User: The target is a cyanovirin-N domain-containing protein from Aspergillus.

Target sequence: MLAKSTLTGAGATLLLLLLSSLPSAHAGRASLTLYAGNSCSDTEVTELQPTLSGDGGCGSPITVTRFQSARLNWSSGLSAVALCAQGYSCEDGSLNLIPYTGECVKSYGTFDKVKLCIS

Starting minibinder: QPDDDPEGQVRFLERYFERFEEYFRQQANDPDDALMRRFQLENLLKYLAYLMKKFRRDPETYRALRRMYRRARRLLRELQQ

A model of the two together, with the target as the first chain:
Amino acid sequence: MLAKSTLTGAGATLLLLLLSSLPSAHAGRASLTLYAGNSCSDTEVTELQPTLSGDGGCGSPITVTRFQSARLNWSSGLSAVALCAQGYSCEDGSLNLIPYTGECVKSYGTFDKVKLCIS
Amino acid sequence: QPDDDPEGQVRFLERYFERFEEYFRQQANDPDDALMRRFQLENLLKYLAYLMKKFRRDPETYRALRRMYRRARRLLRELQQ
Repeated sequence: MLAKSTLTGAGATLLLLLLSSLPSAHAGRASLTLYAGNSCSDTEVTELQPTLSGDGGCGSPITVTRFQSARLNWSSGLSAVALCAQGYSCEDGSLNLIPYTGECVKSYGTFDKVKLCIS
Repeated sequence: QPDDDPEGQVRFLERYFERFEEYFRQQANDPDDALMRRFQLENLLKYLAYLMKKFRRDPETYRALRRMYRRARRLLRELQQ
């Protein structure tokens, strides 16, 4: 049986302590336009806004419909946004890093993964 | 534009470049790998150039980025031989 007012004061105090004791969660986010063709000019596009939470490292690859080029529209809280080619390892050494917003990143073949990294 | 943690950006690139260079030297047998490596190096060079411009008034960071840039340029030349 729940006491009628026991949670009001204690619950608020505990919640405030929990919020103040949490490390600032890093919420990395990015926005990408993925293009079916190799020139970032096709009308068939996929918009993707992936996120990553954590305090370091790279997230698991995000598998998407195959694409040949991409632009980074914006990013926040990330050290890197990368593309991984179909058939290749998506390990750090095989990443195709996107250098900055607005740049059209192309591949020899086809990409099918996106990866986010926090330092 | 990942500008929230410039020290983290440099640390990421240093770790990435070490692993990338190791994989680059180990993955020589498939012509499609060589072409993929060329695109990876070109994108890495663009990223390093962008950050060098961004950090042109931070000599320690700039020199670290420039060292990575020069190493990436050497790898690209080796790949094109």

All structures and binding outcomes here are computed predictions, not measurements.

The first candidate changes the binder's Tyr23 to Trp and Met36 to Arg. Tyr23 rests on target Gly93, and Met36 on target Tyr88. Do these mutations reduce predicted binding?

Advisor: Yes, they reduce it, so the starting design remains the running best. Trp23 spreads over target Tyr88 and Asp92 to Ser94, while Arg36 hydrogen-bonds to Tyr88 and the Tyr108 backbone. The added contacts don't explain the loss.

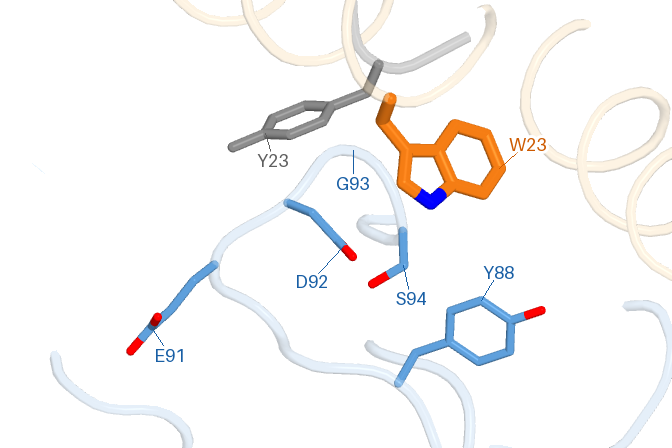
Tyr23 to Trp near Tyr88 and Gly93, with the old side chain gray, the new one orange and target residues blue. Only one of the repeated predictions is pictured each time, with dashes for its possible hydrogen bonds; the text follows the consensus of the predictions, so the two can differ.

User: Gln40 hydrogen-bonds to the backbone of target Ser94 and Leu95 and lies against Asn96. Is Gln40 to Asp predicted to be better, worse or the same?

Advisor: Much worse. Asp40 bonds only to Asn96, and binder Tyr16 loses its hold on target Leu95 and Leu97. Aspartate is probably too short to reach that backbone, and its charge is costly to bury.

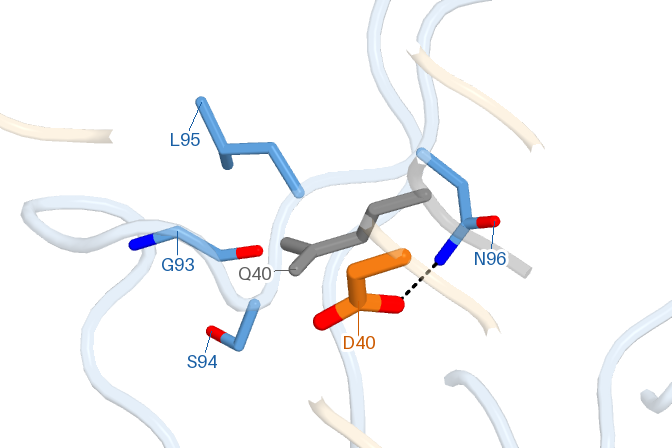
Gln40 to Asp beside target Ser94, Leu95 and Asn96.

User: Phe39 sits against target Ser107 and Tyr108. Claim: Phe39 to His binds about as well as the running best. True or false?

Advisor: True, in the predictions. His39 keeps only the Tyr108 contact, and binder Asp32 loses its hydrogen bond to that tyrosine. A smaller, more polar ring apparently suffices. With no gain, Phe39 stays.

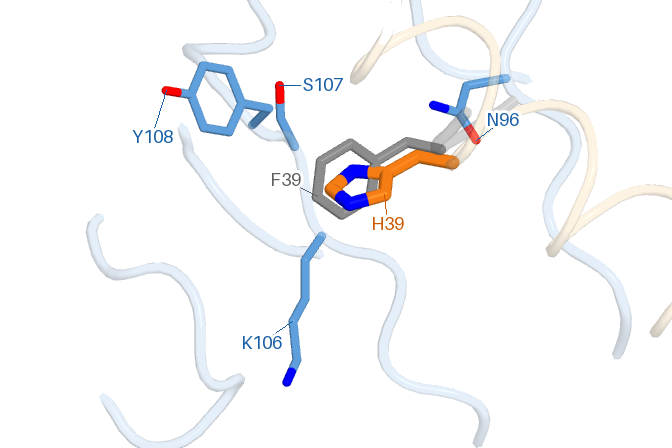
Phe39 to His near target Ser107 and Tyr108.

User: Arg19 lies against target Asp92, and Asp32 hydrogen-bonds to target Tyr108. Summarise the effect of Arg19 to Glu with Asp32 to His.

Advisor: Greatly reduced predicted binding. Both new side chains only graze the target. Putting a negative charge beside Asp92 is a plausible cause, though the two mutations can't be separated.

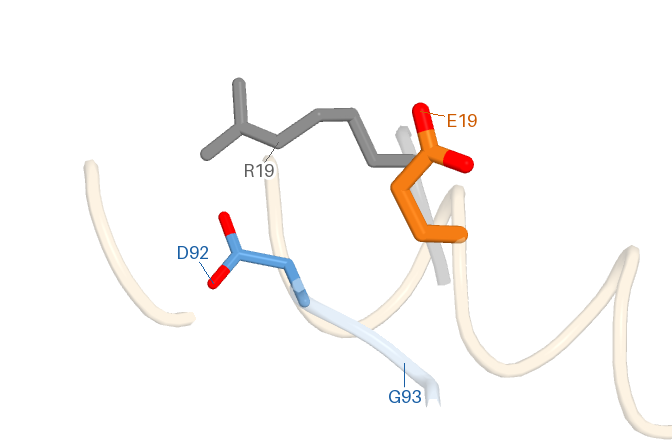
Arg19 to Glu near target Asp92 and Gly93.

User: Leu35 also leans on target Tyr108. Is Leu35 to Tyr a favourable change?

Advisor: No, it is predicted to be highly unfavourable. Tyr35 still meets Tyr108, but the binder shifts and its Asp32 comes away from that residue. The bulky ring may not fit the original arrangement.

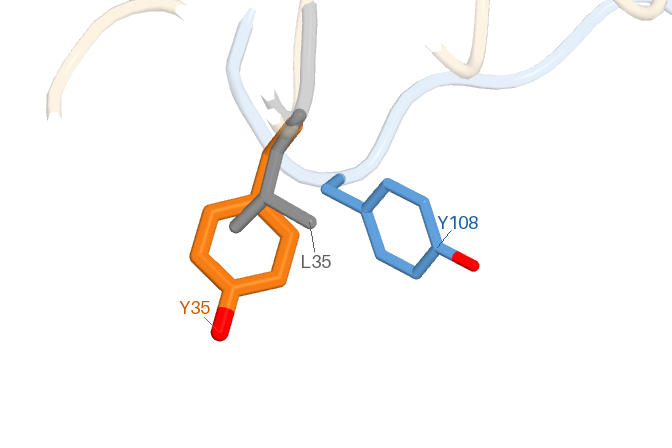
Leu35 to Tyr beside target Tyr108.

User: Phe12 nestles among target Ser79, Ala80, Leu97 and Cys117, and Gln40 bonds to the backbone of target Ser94 and Leu95. What does Phe12 to His with Gln40 to His do?

Advisor: It sharply weakens predicted binding, leaving no reliable model of the complex and no contacts to interpret. A polar ring may suit Phe12's largely hydrophobic patch poorly, but either mutation could be responsible.

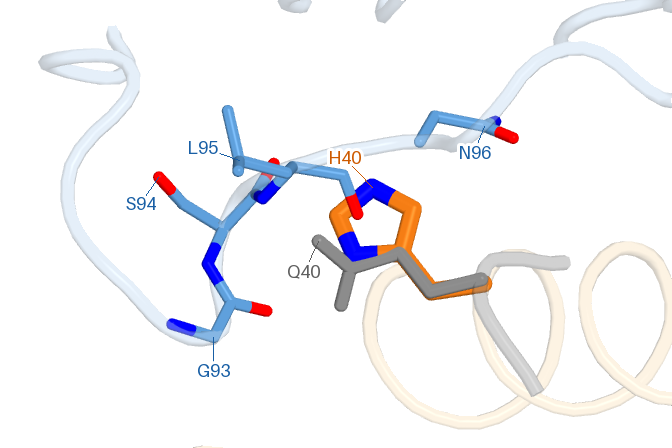
Gln40 to His with target Gly93 to Asn96.

User: Gln9 touches target Ser79, and Tyr23 rests on target Gly93. Does Gln9 to Ser with Tyr23 to Thr reduce predicted binding?

Advisor: No, it increases it, and this candidate becomes the running best. Ser9 hydrogen-bonds to the Ser79 backbone, while Thr23 hardly reaches Gly93. Binder Asp32 lets go of target Tyr108, so that contact seems dispensable. Smaller side chains may let the first helix settle better, though neither mutation earns the credit alone.

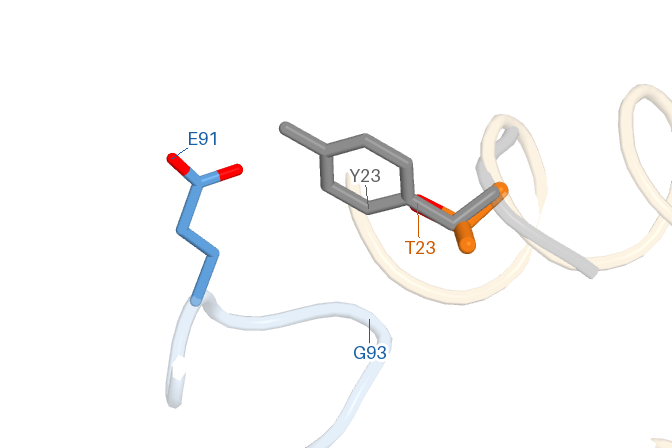
Tyr23 to Thr near target Glu91 and Gly93.

User: Gly8 just brushes target Ser79 and Ser119, and Lys46 touches target Pro99 and forms a salt bridge with Glu103. Is Gly8 to Glu with Lys46 to Arg better, worse or the same?

Advisor: Much worse, by prediction. Arg46 preserves the lysine's contacts and Glu8 makes little contact, but binder Ser9 loses its hydrogen bond and Arg19 its salt bridge to target Asp92. The new negative charge may unsettle the first helix, although Arg46 can't be ruled out.

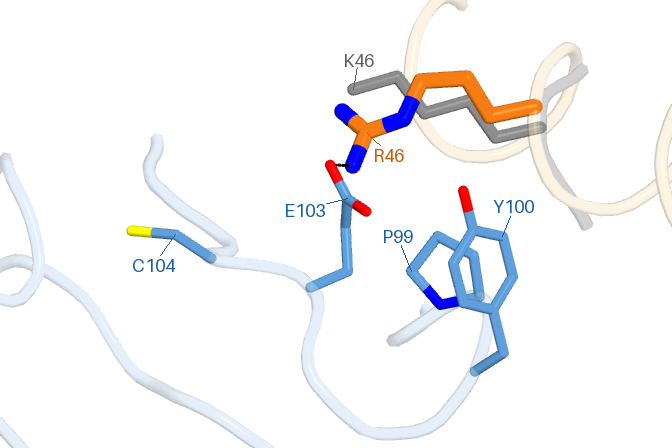
Lys46 to Arg near target Pro99 and Glu103.

User: Ser9 bonds to the backbone of target Ser79, and Tyr16 covers target Asp92, Leu95 and Leu97. Claim: Ser9 to Phe with Tyr16 to Val leaves binding about equal. True or false?

Advisor: False; predicted binding is far weaker. Phe9 touches Ser79 without the hydrogen bond, and Val16 reaches only Asp92. Binder Phe12 also loses Leu97, and Arg19 its salt bridge. Valine probably leaves the two leucines poorly covered, though Phe9 may contribute.

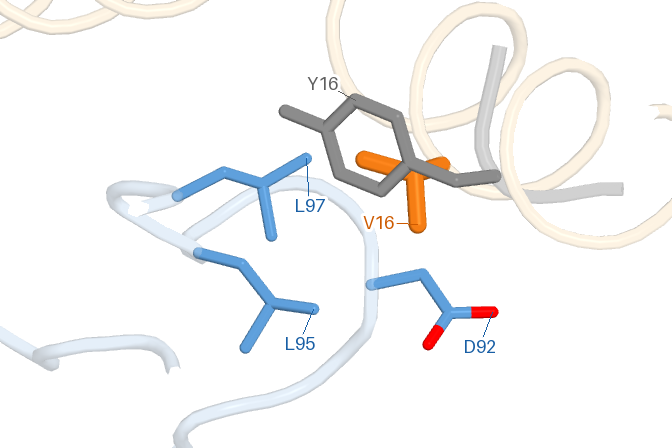
Tyr16 to Val with target Asp92, Leu95 and Leu97.

User: Leu13 only skims target Leu97. Summarise the consequence of Leu13 to Met.

Advisor: Predicted binding is unaltered, and Leu13 stays. Methionine is just as peripheral, so one hydrophobic side chain seems to serve as well as the other.

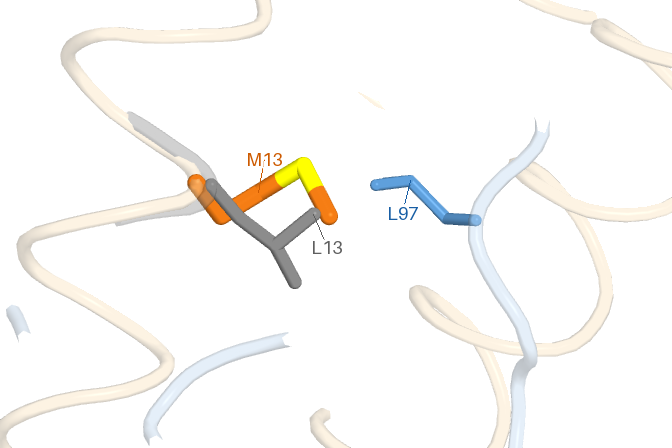
Leu13 to Met near target Leu97.

User: Gly8 makes only glancing contact with target Ser79 and Ser119. Is Gly8 to Gln favourable?

Advisor: It is predicted to be neutral and isn't kept. Gln8 bonds to the backbone of target Ile118 and lies against Ser119, while binder Ser9 loses its bond to Ser79. There is evidently room here, so size alone is unlikely to explain the earlier result with Glu8.

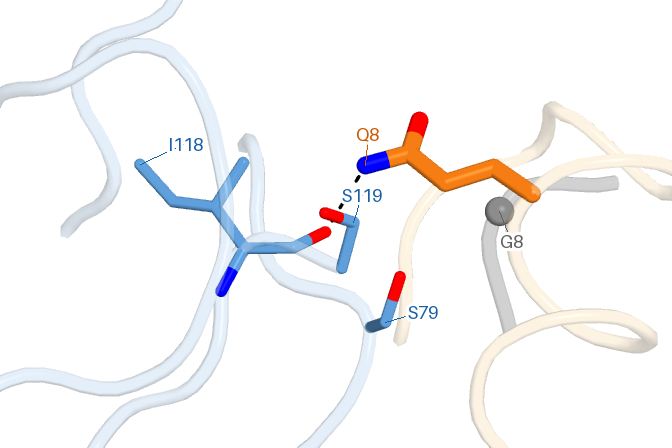
Gly8 to Gln near target Ser79, Ile118 and Ser119.

User: Asn43 hovers near target Asn96, Leu97, Pro99 and Val105, scarcely touching them. What does Asn43 to Phe do?

Advisor: It weakens predicted binding. Phe43 settles against Asn96 and Val105, but binder Gln40 loses its contact with Asn96. The ring may crowd its neighbour, and it cannot hydrogen-bond as asparagine can.

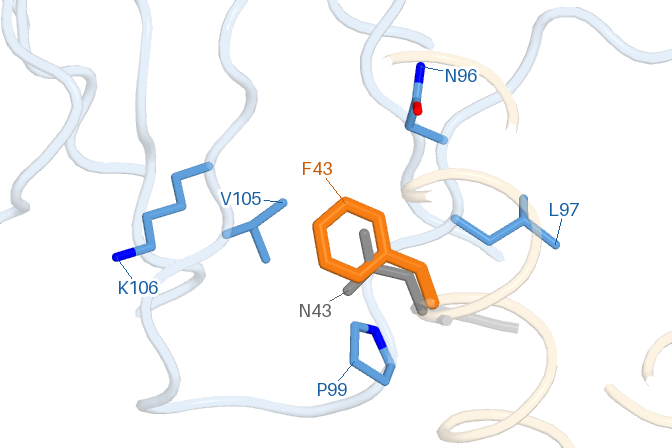
Asn43 to Phe near target Asn96 and Val105.

User: Pro2 lightly touches target Ser75, Leu78, Ser79 and Pro99, and Lys46 pairs with target Glu103. Does Pro2 to Ala with Lys46 to Asp reduce predicted binding?

Advisor: No, binding holds, and the running best is unchanged. Ala2 grazes target Ser75 and Thr101, and Asp46 grazes Tyr100. Binder Phe12 and Tyr16 pick up target Ile98 while losing other contacts. The Glu103 salt bridge looks expendable, at least in this pairing.

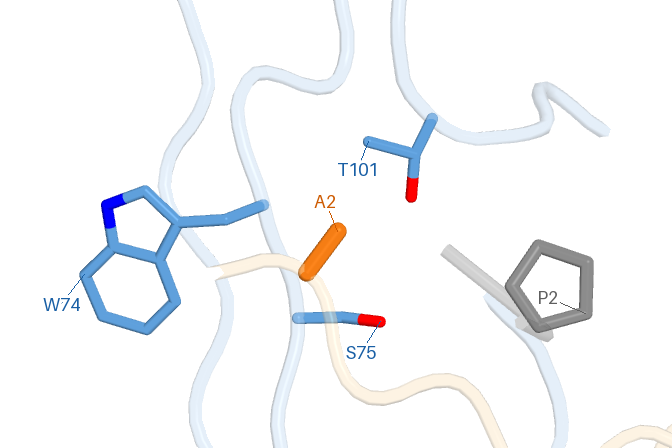
Pro2 to Ala near target Ser75 and Thr101, with the old binder laid onto the new pose.

User: Gln40 now bonds to the backbone of target Ser94 and touches Leu95 and Asn96, while Tyr50 rests on target Tyr100. Is Gln40 to Met with Tyr50 to Trp better, worse or the same?

Advisor: The same, as modelled, so neither is kept. Met40 lies along Ser94 to Asn96 without a hydrogen bond, and Trp50 stays on Tyr100. Methionine resembles glutamine in length, suggesting that reach and fit matter more here than the bond itself.

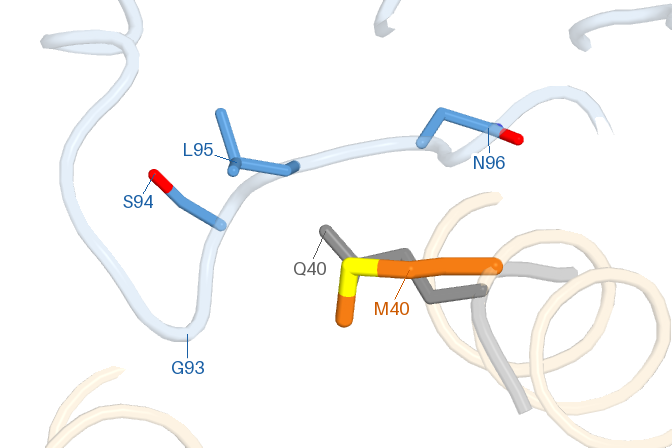
Gln40 to Met beside target Ser94, Leu95 and Asn96.

User: Asp3, in the binder's N-terminal loop, hardly touches target Ser75. Claim: Asp3 to Gly leaves binding about equal. True or false?

Advisor: False; it is predicted to bind better and becomes the running best, keeping Ser9 and Thr23. Gly3 forms a backbone-to-backbone hydrogen bond with target Leu78. Binder Gln1 bonds to target Ser75 and Thr101, and Pro2 meets Leu72, although Ser9 loses its bond to Ser79. Glycine's flexibility and lack of charge probably let the loop lie against the target.

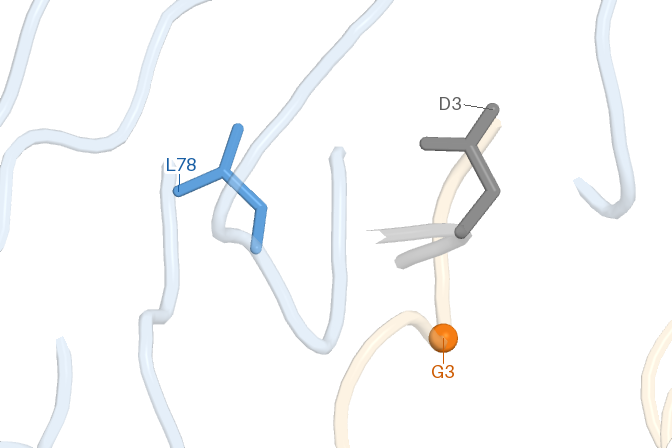
Asp3 to Gly beside target Leu78, with the old binder laid onto the new pose.

User: Tyr47 hydrogen-bonds to the backbone of target Ser79 and presses on Pro99. Summarise the consequence of Tyr47 to Met.

Advisor: Greatly reduced predicted binding. Met47 contacts target Ile98 and Tyr100 instead, and binder Gln1 loses bonds to Ser75 and Thr101. Tyrosine likely anchors this region by combining a ring against the proline with a hydroxyl for the backbone, and methionine offers neither.

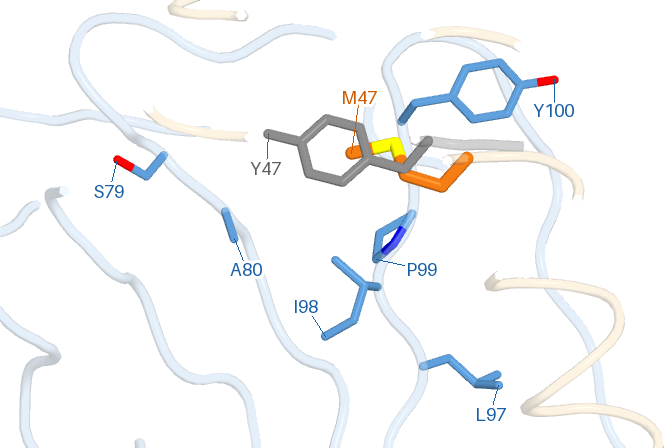
Tyr47 to Met with target Ser79 and Ile98 to Tyr100.

User: Asp4 bonds to the backbone of target Gly77, and Leu35 leans on target Tyr108. Is Asp4 to Leu with Leu35 to Glu favourable?

Advisor: It is neutral in the predictions and isn't kept. Leu4 tucks against target Leu72, Leu78 and Ala80, and the loop makes new backbone bonds while Gln1 loses bonds, perhaps an even trade. Glu35 still touches Tyr108, which fits the idea that tyrosine's bulk was the trouble at that position.

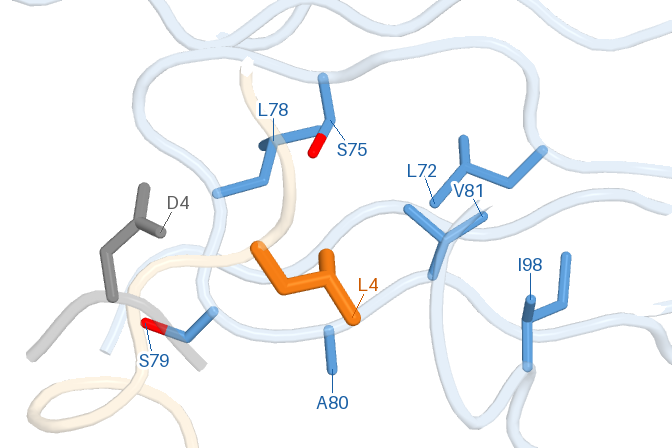
Asp4 to Leu among target Leu72, Leu78 and Ala80, with the old binder laid onto the new pose.

User: Asp33 hydrogen-bonds to target Tyr88, and Gln40 bonds to the backbone of target Ser94 and touches Asn96. What does Asp33 to Lys with Gln40 to Val do?

Advisor: It weakens predicted binding. Lys33 touches Tyr88 without the hydrogen bond, Val40 reaches only Leu95, and the binder shifts, costing Gln1 bonds to the target. Valine may be too short, like aspartate, but the charge reversal at position 33 could also matter.

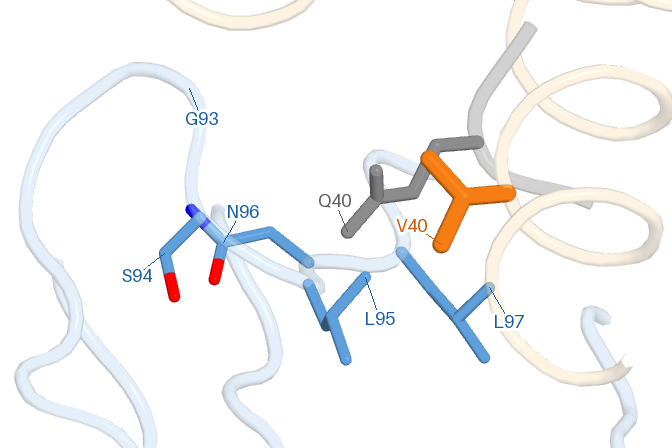
Gln40 to Val near target Ser94, Leu95 and Asn96.

User: Asp4 bonds to the backbone of target Gly77, and Tyr50 rests on target Tyr100. Does Asp4 to Leu with Tyr50 to His reduce predicted binding?

Advisor: No, binding holds, and the running best stands. Leu4 again meets target Leu72, Leu78 and Ala80, with binder Pro2 and Gly3 bonding to Ser75 in place of Gln1. His50 stays on Tyr100, which seems to accept various rings.

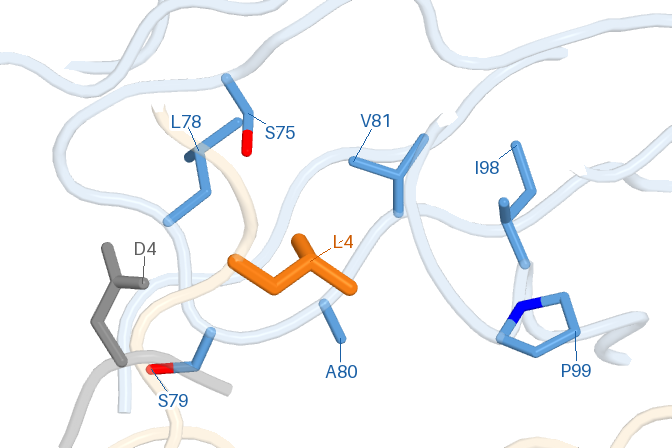
Asp4 to Leu near target Ser75, Leu78 and Ala80, with the old binder laid onto the new pose.

User: Which design is best overall?

Advisor: The one carrying Asp3 to Gly, Gln9 to Ser and Tyr23 to Thr. It is predicted to bind far better than the start, with a confidently modelled interface.

Final sequence: QPGDDPEGSVRFLERYFERFEETFRQQANDPDDALMRRFQLENLLKYLAYLMKKFRRDPETYRALRRMYRRARRLLRELQQ

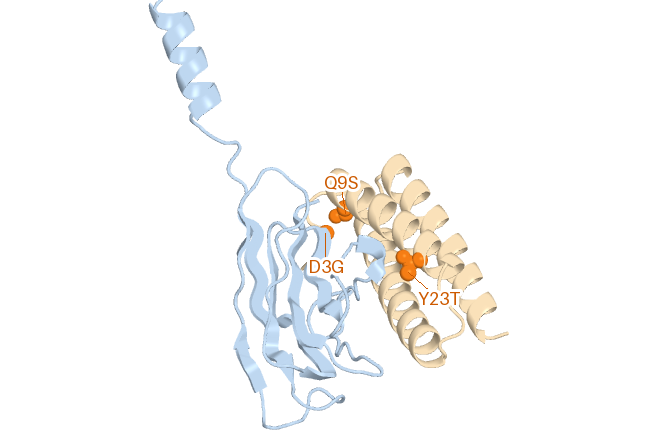
The final complex, with the target pale blue, the binder pale orange and the side chains that differ from the start as orange spheres.

User: What does this target want from a binder?

Advisor: The predictions favour an aromatic core, with binder Phe12 and Tyr16 covering the patch around target Leu95 and Leu97, and Tyr47 bridging target Ser79 and Pro99. Tyr47 has the most direct support, since the other two change only in pairs.

Around that core, they favour a long, uncharged side chain at binder position 40, a modest polar one at 43, and arginines at 15 and 19 facing target Asp92. A flexible Gly3 helps the N-terminal loop reach target Ser75 and Leu78, and small polar residues at 9 and 23 do well together. Positions 4, 8, 13, 39, 46 and 50 each tolerate some change.

They disfavour bulky rings at 35 and 43, short side chains at 40, removal of the core aromatics and, less certainly, negative charge at 8 or 19. Extra contacts alone are a poor guide, since every mutation carried forward makes a side chain smaller.